Reshaping a minibinder for a Fusobacterium immunity protein

The starting design is a 79-residue minibinder that rests two helices and nearby loops against an Immunity protein 45 domain-containing protein from Fusobacterium. Nothing here is measured: structures and outcomes are all computed predictions.

Target sequence: MKLLIDYTEKIQKGKVYKLINYPKKTLWRGTTFRCPGEYPFEKIVDFMILDNITGFSIYSTTGRHAGQLLCFFPKEALSTENNVWGISTEWVIENWDKWIYSDCAVEDVYIYKPMDPKSLKP

Starting binder: MTPREVAEEIVKNMTEEEKEAIRNAKPGDEVYVAMDLIQRYMIALFTEEGAQALGLKPIKQHYPTHKIAKELVKIVKEE

Backbone model:
């Protein structure tokens, strides 16, 4: 199990995981969910976690809806890890259909970390 | 509140021009247009201060914006 996860991570550049197999208990700001999309979204849609003074929200970052709010996370979604400011991975998996994007099965969601700026051009 | 009831609160503040933008959208684009129009309402309605500034009730139930936009399109087309 651990070797399979590590092998997948080495093969898939950019540290891509399926959400349901994500190893960390907390999702931090900048984490992106990549989903197969349905109308009104394009066939691939990304949703990024953003924080603000009152909590966390998720915005689309792809296509016609880039920069648009999808939802605010409730307080129950906050991670319970000590001294960590983020969203609980378990809560997201359990509540995906109700709170985030039910047009995509939670099993089809991939997680991306923010891109490394050293690999980008100005 | 339900997604429909949230959409009903938003429509109270929409201008006739905004509603017509939805009605005149190409088939298949109506929800795109609605999502653009409601962004500021969704953000504002999430706080008491923002909702009060618009003369509306704050949202207590968190619904994804596209679900609200779908209901809004239905309301505007039913009028």
């Amino acid at each position: 199990m651990k070797l399979l996860i590590d092998y997948t991570e080495k093969i898939q550049k950019g540290k891509v995981y399926k959400l349901i197999n994500y190893p960390k208990k907390t999702l931090w700001r900048g984490t992106t969910f990549r989903c197969p999309g349905e109308y009104p979204f394009e066939k691939i849609v990304d949703f990024m976690i953003l924080d603000n003074i009152t909590g966390f929200s998720i915005y689309s970052t792809t296509g016609r809806h880039a920069g648009q709010l999808l939802c605010f996370f409730p307080k129950e979604a906050l991670s319970t890890e000590n001294n960590v400011w983020g969203i609980s991975t378990e809560w997201v998996i359990e509540n995906w259909d109700k709170w985030i994007y039910s047009d995509c099965a939670v099993e089809d969601v991939y997680i991306y970390k923010p891109m490394d700026p050293k690999s980008l051009k100005p | 509140m339900t997604p429909r009831e949230v959409a009903e609160e938003i429509v109270k503040n929409m201008t006739e021009e905004e509603k017509e933008a939805i009605r005149n959208a190409k088939p298949g684009d109506e929800v795109y247009v609605a999502m653009d129009l409601i962004q500021r309402y969704m953000i504002a309605l999430f706080t008491e201060e923002g909702a009060q500034a618009l003369g509306l009730k704050p949202i207590k139930q968190h619904y994804p914006t596209h679900k609200i936009a779908k209901e809004l399109v239905k309301i505007v087309k039913e009028e």

Binder residues are spelled out, while target residues take three-letter names. The binder's third helix runs from Tyr39, Pro40 and Phe41 past Arg64, His65 and Gln68 to Phe72. Its fifth helix bonds to a target strand at Leu70 and reaches Tyr101 and Ser102. Each variant is made from the template, the best design so far, and its replacements carry forward only if it improves on that design.

Aspartate 29 forms a salt bridge with Arg64, and phenylalanine 46 rests on Phe72. Would aspartate 29 to alanine with phenylalanine 46 to leucine bind better or worse than the template? Neither; the prediction is about the same. The bridge disappears while leucine still meets Phe72, suggesting that both the bridge and the binder's ring are dispensable.

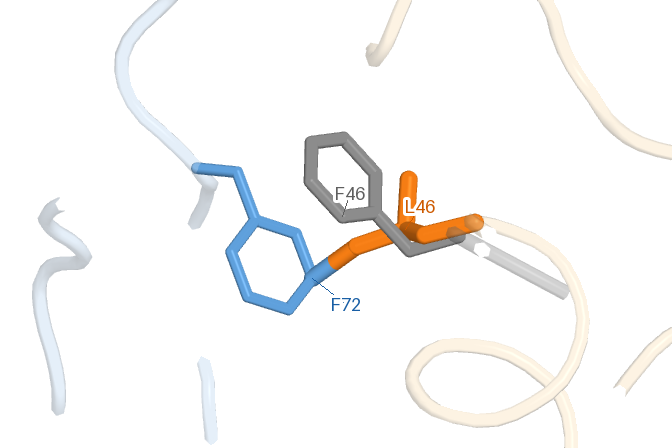
Phenylalanine 46 to leucine beside Phe72, with the old side chain gray, the new one orange and the target blue. Dashes in these pictures mark polar contacts in a single prediction; the discussion ignores those that don't recur across predictions.

Glycine 28 hydrogen-bonds to Tyr39 through its backbone, and proline 64 lies against Leu70. Does glycine 28 to leucine with proline 64 to aspartate help or hurt? Neither, as modelled. The backbone bond survives, and proline 27 adds another. Aspartate only grazes the target and methionine 35 leaves His65, so gains and losses may cancel.

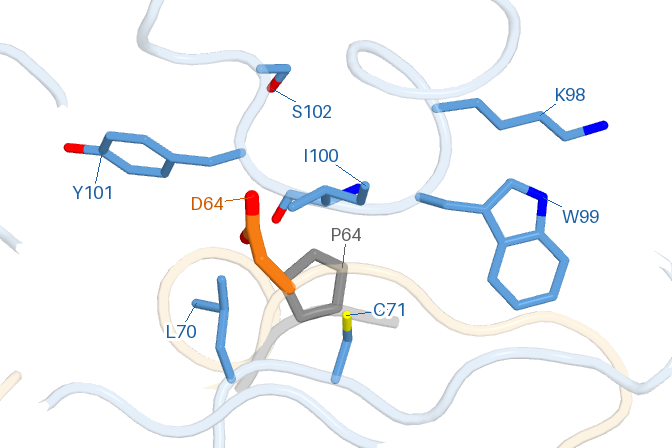
Proline 64 to aspartate near Leu70, Trp99 and Ile100.

Valine 31 contacts Tyr39 and Pro40, aspartate 36 bonds to Gln68, and proline 64 meets Leu70. How do valine 31 to serine, aspartate 36 to histidine and proline 64 to tryptophan affect the bound state? It is predicted to be destabilised. No reliable arrangement of the complex emerges, so contacts cannot explain why.

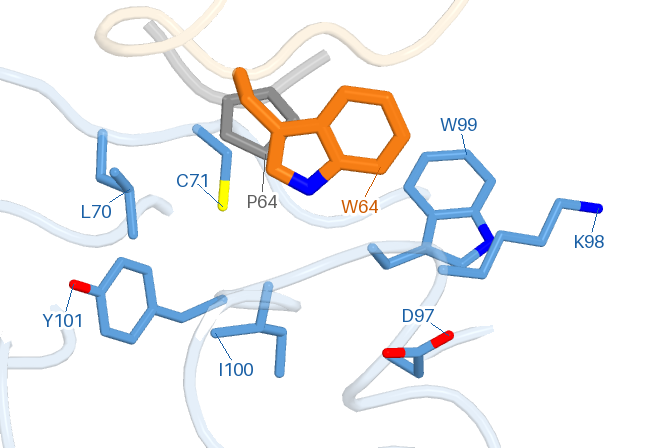
Proline 64 to tryptophan near Leu70, Cys71 and Trp99.

Glycine 28 bonds to Tyr39, and threonine 65, in the fifth helix, to the backbone of Leu69 and Leu70. With glycine 28 to leucine and threonine 65 to glutamate, is binding tightened or loosened? Loosened, by prediction, and the binder's placement is uncertain. Since leucine 28 is tolerated in an earlier variant, suspicion falls on the long, charged glutamate beside the strand.

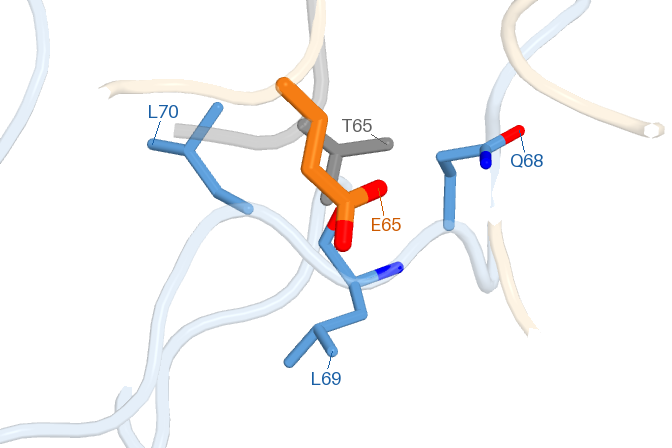
Threonine 65 to glutamate beside Gln68, Leu69 and Leu70.

Tyrosine 32, in the third helix, touches Tyr39, Pro40, Arg64 and His65, while proline 64 meets Leu70 from a loop. Would tyrosine 32 to histidine with proline 64 to leucine bind better or worse? Better, as computed, and this becomes the template. Histidine hydrogen-bonds to His65, and leucine reaches Cys71 and Ile100 too. Aspartate 36 gains a salt bridge with Arg64, and histidine 62 a bond to Trp99's backbone. The smaller ring plausibly suits its polar neighbours, though neither replacement is tested alone.

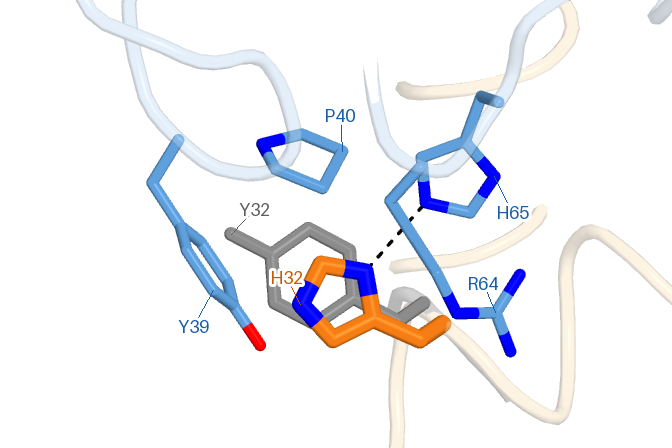
Tyrosine 32 to histidine among Tyr39, Pro40, Arg64 and His65.

Methionine 35 nestles against Pro40, Phe41 and His65, and lysine 70 bonds to Tyr39's backbone. Does methionine 35 to threonine with lysine 70 to tyrosine help or hurt? It hurts predicted binding. Threonine retains only His65, tyrosine finds no lasting partner, and contacts with Cys71 and Ser102 lapse elsewhere. The reach of both original side chains probably matters.

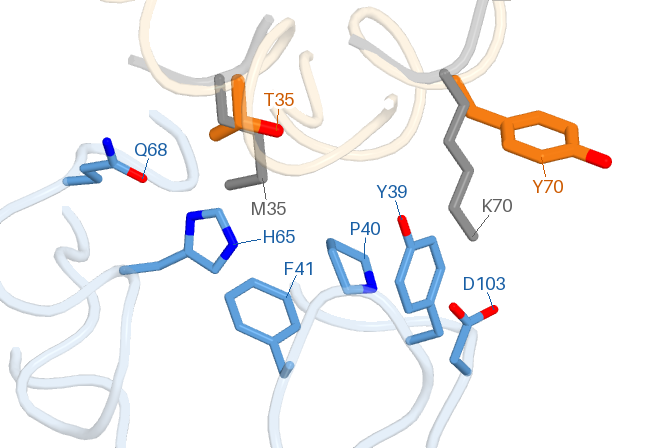
Methionine 35 to threonine and lysine 70 to tyrosine near Tyr39, Pro40, Phe41 and His65.

Valine 31 sits on Tyr39 and Pro40, threonine 47 brushes Thr54, and lysine 67 bonds to Ser102. What do valine 31 to isoleucine, threonine 47 to leucine and lysine 67 to leucine do to the bound state? The calculation destabilises it greatly and yields no trustworthy placement. Leucine cannot make lysine's side-chain bond, but the cause remains unresolved.

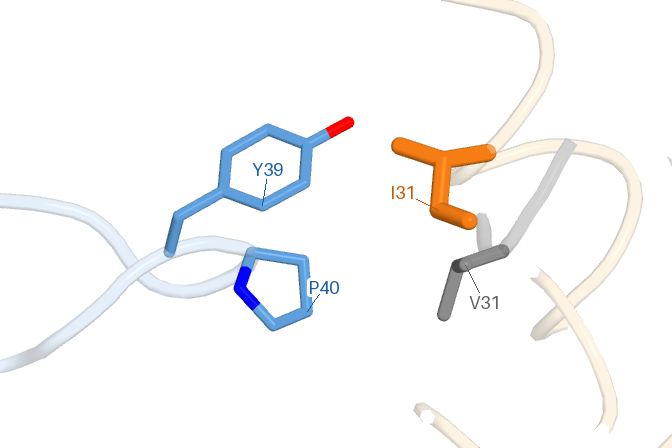
Valine 31 to isoleucine beside Tyr39 and Pro40.

Histidine 66 touches Pro40, Phe41 and Tyr101 and bonds to Asp103, with valine 31 also on Pro40 and lysine 67 at Ser102. Do valine 31 to tyrosine, histidine 66 to isoleucine and lysine 67 to arginine tighten or loosen binding? They are expected to loosen it. Arginine keeps the Ser102 bond, but both other positions lose Pro40, and bonds to Asp103, Trp99 and Tyr39 vanish. A poorer fit around the Pro40 loop seems likely.

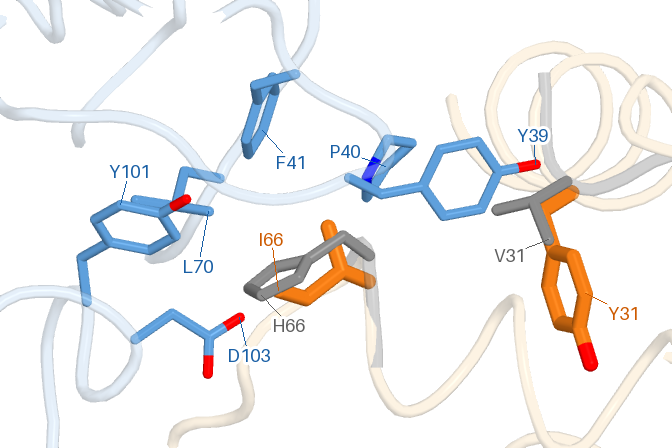
Histidine 66 to isoleucine and valine 31 to tyrosine near Tyr39, Pro40, Phe41 and Tyr101.

Histidine 62 bonds to Trp99, leucine 64 contacts Leu70, Cys71 and Ile100, and histidine 66 lies between Pro40 and Asp103. Would histidine 62 to isoleucine, leucine 64 to proline and histidine 66 to asparagine bind better or worse? Better, in the prediction, and all three enter the template. Isoleucine grazes Phe72, proline meets Leu70, Trp99 and Ile100, and asparagine keeps Pro40 and Phe41. Histidine 32 gains Tyr39 and lysine 70 forms a salt bridge with Asp103, so the benefit may be partly indirect.

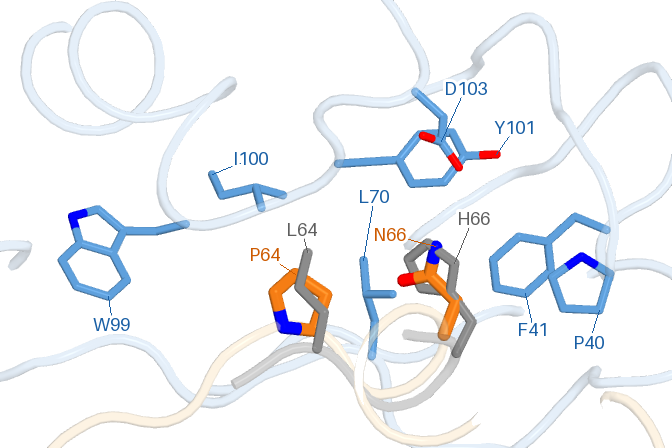
Histidine 66 to asparagine and leucine 64 to proline near Pro40, Phe41, Leu70 and Trp99.

Glutamate 30 skims Tyr39, histidine 32 bonds to His65, and glutamine 39 lies on Gln68 while bonding to Leu69's backbone. Do glutamate 30 to glycine, histidine 32 to phenylalanine and glutamine 39 to alanine help or hurt? They hurt modelled binding badly. Phenylalanine shifts from Tyr39 and Pro40 toward Gln68, both original hydrogen bonds go, and Arg64 trades aspartate 36 for aspartate 29. Lost polar anchors probably contribute, and glycine may weaken the helix.

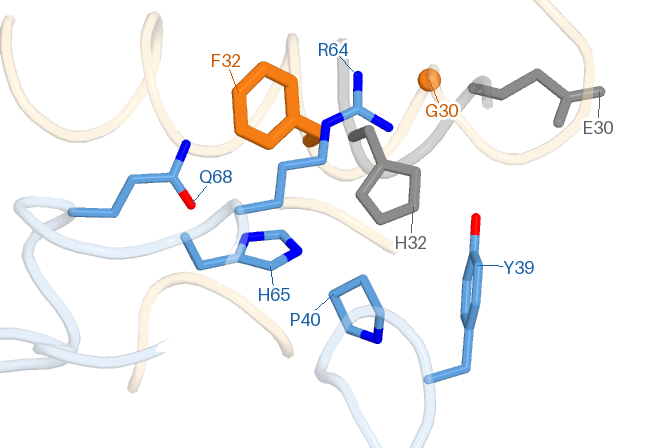
Histidine 32 to phenylalanine and glutamate 30 to glycine near Tyr39, Arg64, His65 and Gln68.

Phenylalanine 46 leans on Phe72, and tyrosine 63, in a loop, on Trp99. How do phenylalanine 46 to alanine and tyrosine 63 to glycine affect the bound state? It is predicted to be stabilised, and both join the template. Alanine still touches Phe72, glutamine 61 gains a bond to Lys98's backbone, and isoleucine 62 pairs backbones with Phe72. Less bulk and a flexible glycine may let the loop settle against the strand.

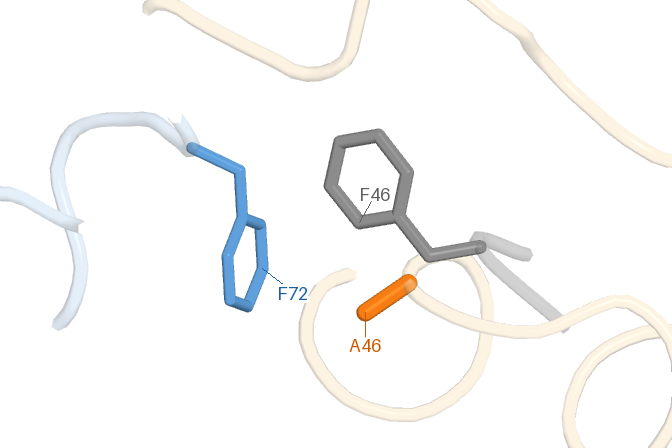
Phenylalanine 46 to alanine beside Phe72.

Methionine 35 covers Pro40, Phe41 and His65, while glutamine 61 engages Lys98 and Trp99. With methionine 35 to histidine and glutamine 61 to tryptophan, is binding tightened or loosened? Loosened, as computed. Histidine turns from Pro40 and Phe41 toward Gln68, and tryptophan moves onto Phe72, which isoleucine 62 releases. The new contacts apparently fail to repay the lost packing and loop bonds.

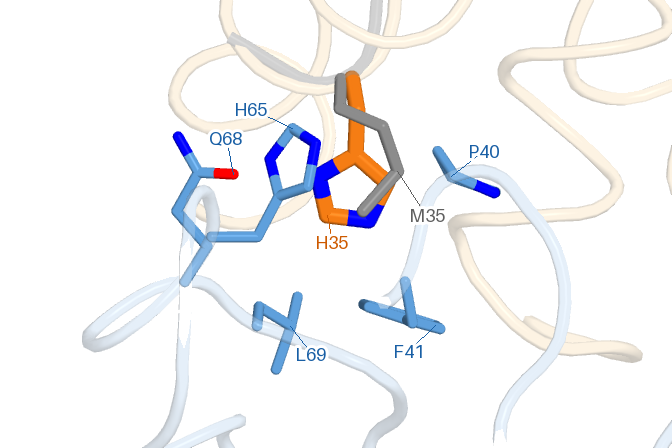
Methionine 35 to histidine near Pro40, Phe41, His65 and Gln68.

Methionine 35 reaches Phe41, and a helical turn away glutamine 39 bonds to Leu69. Would methionine 35 to isoleucine with glutamine 39 to isoleucine bind better or worse? Worse, by prediction. Both of those contacts disappear, along with glutamine 61's bond to Lys98. Branched, nonpolar isoleucine seems to lack the reach for one site and the polarity for the other.

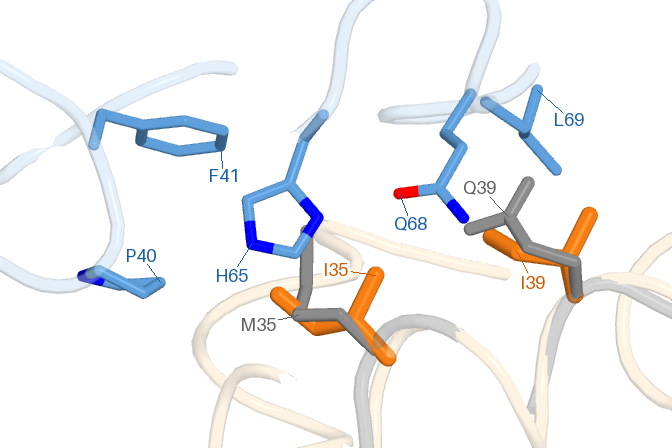
Methionine 35 and glutamine 39, each to isoleucine, near Phe41, His65, Gln68 and Leu69.

Aspartate 36 holds Arg64 and Gln68, and glutamine 61 bonds to Lys98. Does aspartate 36 to glutamate with glutamine 61 to asparagine help or hurt? It hurts predicted binding severely. Glutamate merely brushes its neighbours and asparagine keeps only Trp99, although aspartate 29 picks up Arg64. Both replacements preserve the chemical group, so side-chain length appears to matter.

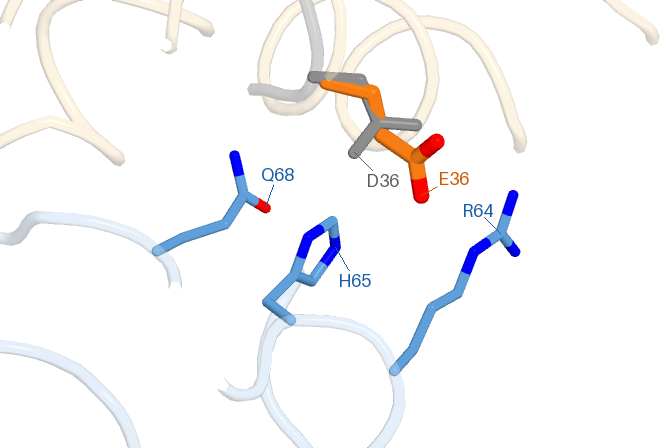
Aspartate 36 to glutamate beside Arg64, His65 and Gln68.

Histidine 32 bonds to His65 and touches Tyr39, Pro40 and Arg64, while methionine 42 grazes Leu69 and Phe72. What do histidine 32 to tyrosine and methionine 42 to alanine do to the bound state? It is strongly destabilised in the model. Tyrosine loses Tyr39, Pro40 and the hydrogen bond, and lysine 70 loses its salt bridge. Alanine's contacts resemble methionine's, which points to position 32 without proving it.

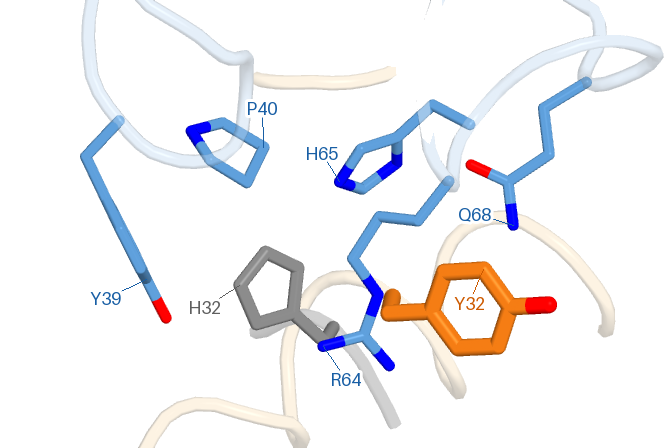
Histidine 32 to tyrosine among Tyr39, Pro40, Arg64 and His65.

Threonine 47 skims Thr54, threonine 65 bonds to Leu69, and lysine 70 links Tyr39 and Asp103. Do threonine 47 to serine, threonine 65 to leucine and lysine 70 to leucine tighten or loosen binding? Looser binding is expected. Leucine 65 keeps the packing and the backbone pairing with Leu70 but loses the Leu69 bond, while the other two have no steady partner. Nonpolar bulk seems a poor substitute for these polar links.

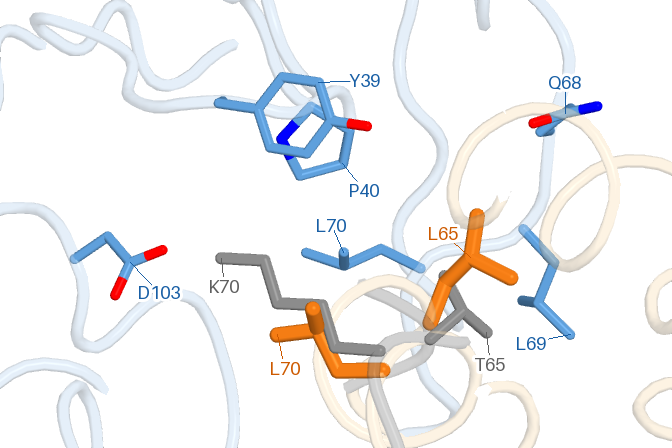
Threonine 65 and lysine 70, each to leucine, near Tyr39, Leu69, Leu70 and Asp103.

Valine 31 rests on Tyr39 and Pro40, and proline 64 on Leu70. Would valine 31 to isoleucine with proline 64 to alanine bind better or worse? Worse, as modelled. Both keep their partners, yet the loop's bonds to Lys98 and Phe72 disappear. Proline's rigidity may support this version of the loop, though isoleucine could share the blame.

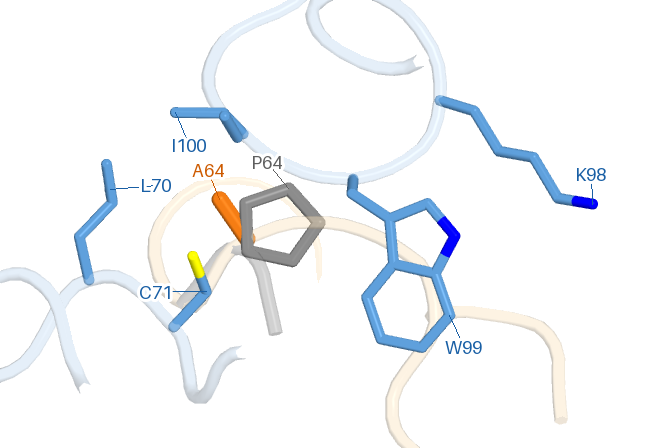
Proline 64 to alanine near Leu70, Lys98 and Trp99.

Isoleucine 43 lightly touches Tyr59, Leu69 and Phe72, and glutamine 61 engages Lys98 and Trp99. Does isoleucine 43 to alanine with glutamine 61 to lysine help or hurt? It hurts computed binding. Alanine falls out of steady contact, and lysine keeps Trp99 without the Lys98 bond. Either loss could be responsible.

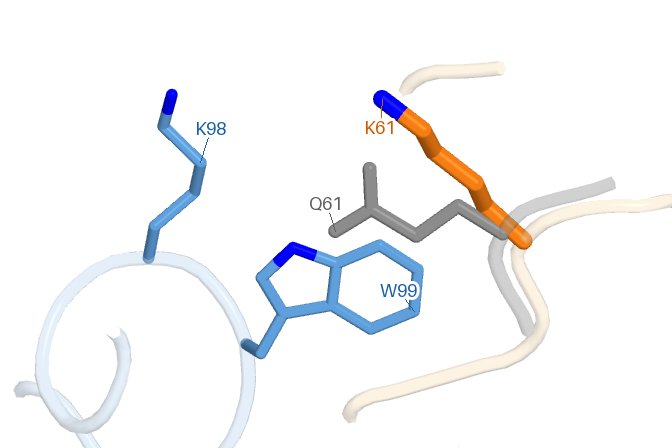
Glutamine 61 to lysine beside Lys98 and Trp99.

Glycine 28 and isoleucine 62 bond through their backbones to Tyr39 and Phe72, respectively. How do glycine 28 to tyrosine and isoleucine 62 to leucine affect the bound state? It is predicted to be essentially unaltered. The Tyr39 bond persists, and leucine lies against Phe72 without the backbone pairing, suggesting that this pairing is not essential by itself.

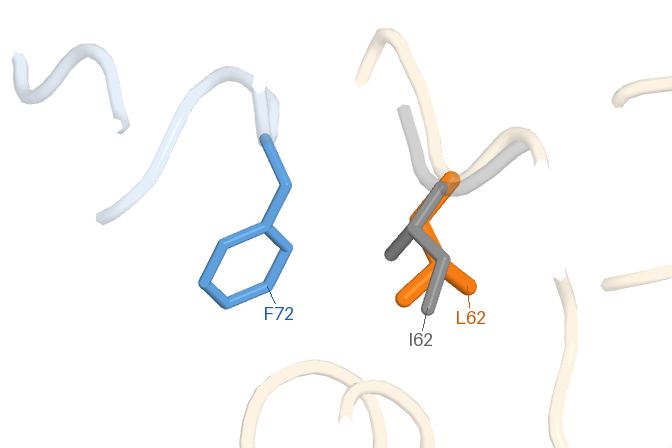
Isoleucine 62 to leucine beside Phe72.

The best design overall is the current template, predicted to bind far better than the start and with a confidently modelled interface. It carries tyrosine 32 to histidine, phenylalanine 46 to alanine, histidine 62 to isoleucine, tyrosine 63 to glycine and histidine 66 to asparagine, with proline restored at 64.

Final binder: MTPREVAEEIVKNMTEEEKEAIRNAKPGDEVHVAMDLIQRYMIALATEEGAQALGLKPIKQIGPTNKIAKELVKIVKEE

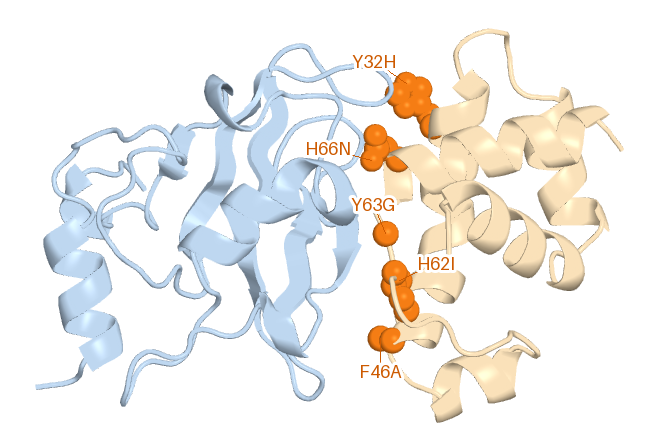
The whole final complex, with the target pale blue, the binder pale orange and side chains that differ from the start as orange spheres.

For this target, the predictions favor a third helix that combines close packing with well-placed polar groups: compact valine 31 on Tyr39 and Pro40, histidine 32 bonding to His65, flexible methionine 35 reaching Phe41, short acidic aspartate 36 at Arg64 and Gln68, and glutamine 39 at Leu69's backbone. Near Phe72, they favor small alanine 46 together with a loop of glutamine 61, an aliphatic residue at 62, glycine 63 and proline 64. In the fifth helix, they favor polar threonine 65 at the strand, asparagine 66 and lysine 70 at Asp103, and a hydrogen-bond donor at 67 for Ser102.

Binder position 28 appears to tolerate large side chains because its backbone makes the contact. Since replacements are always tested in groups, each individual preference is an inference. Taken together, the predictions argue against enlarging the binder's side chains at 31 or 32, giving up reach at 35, lengthening the acid at 36, or removing the polar groups at 39, 65 and 70.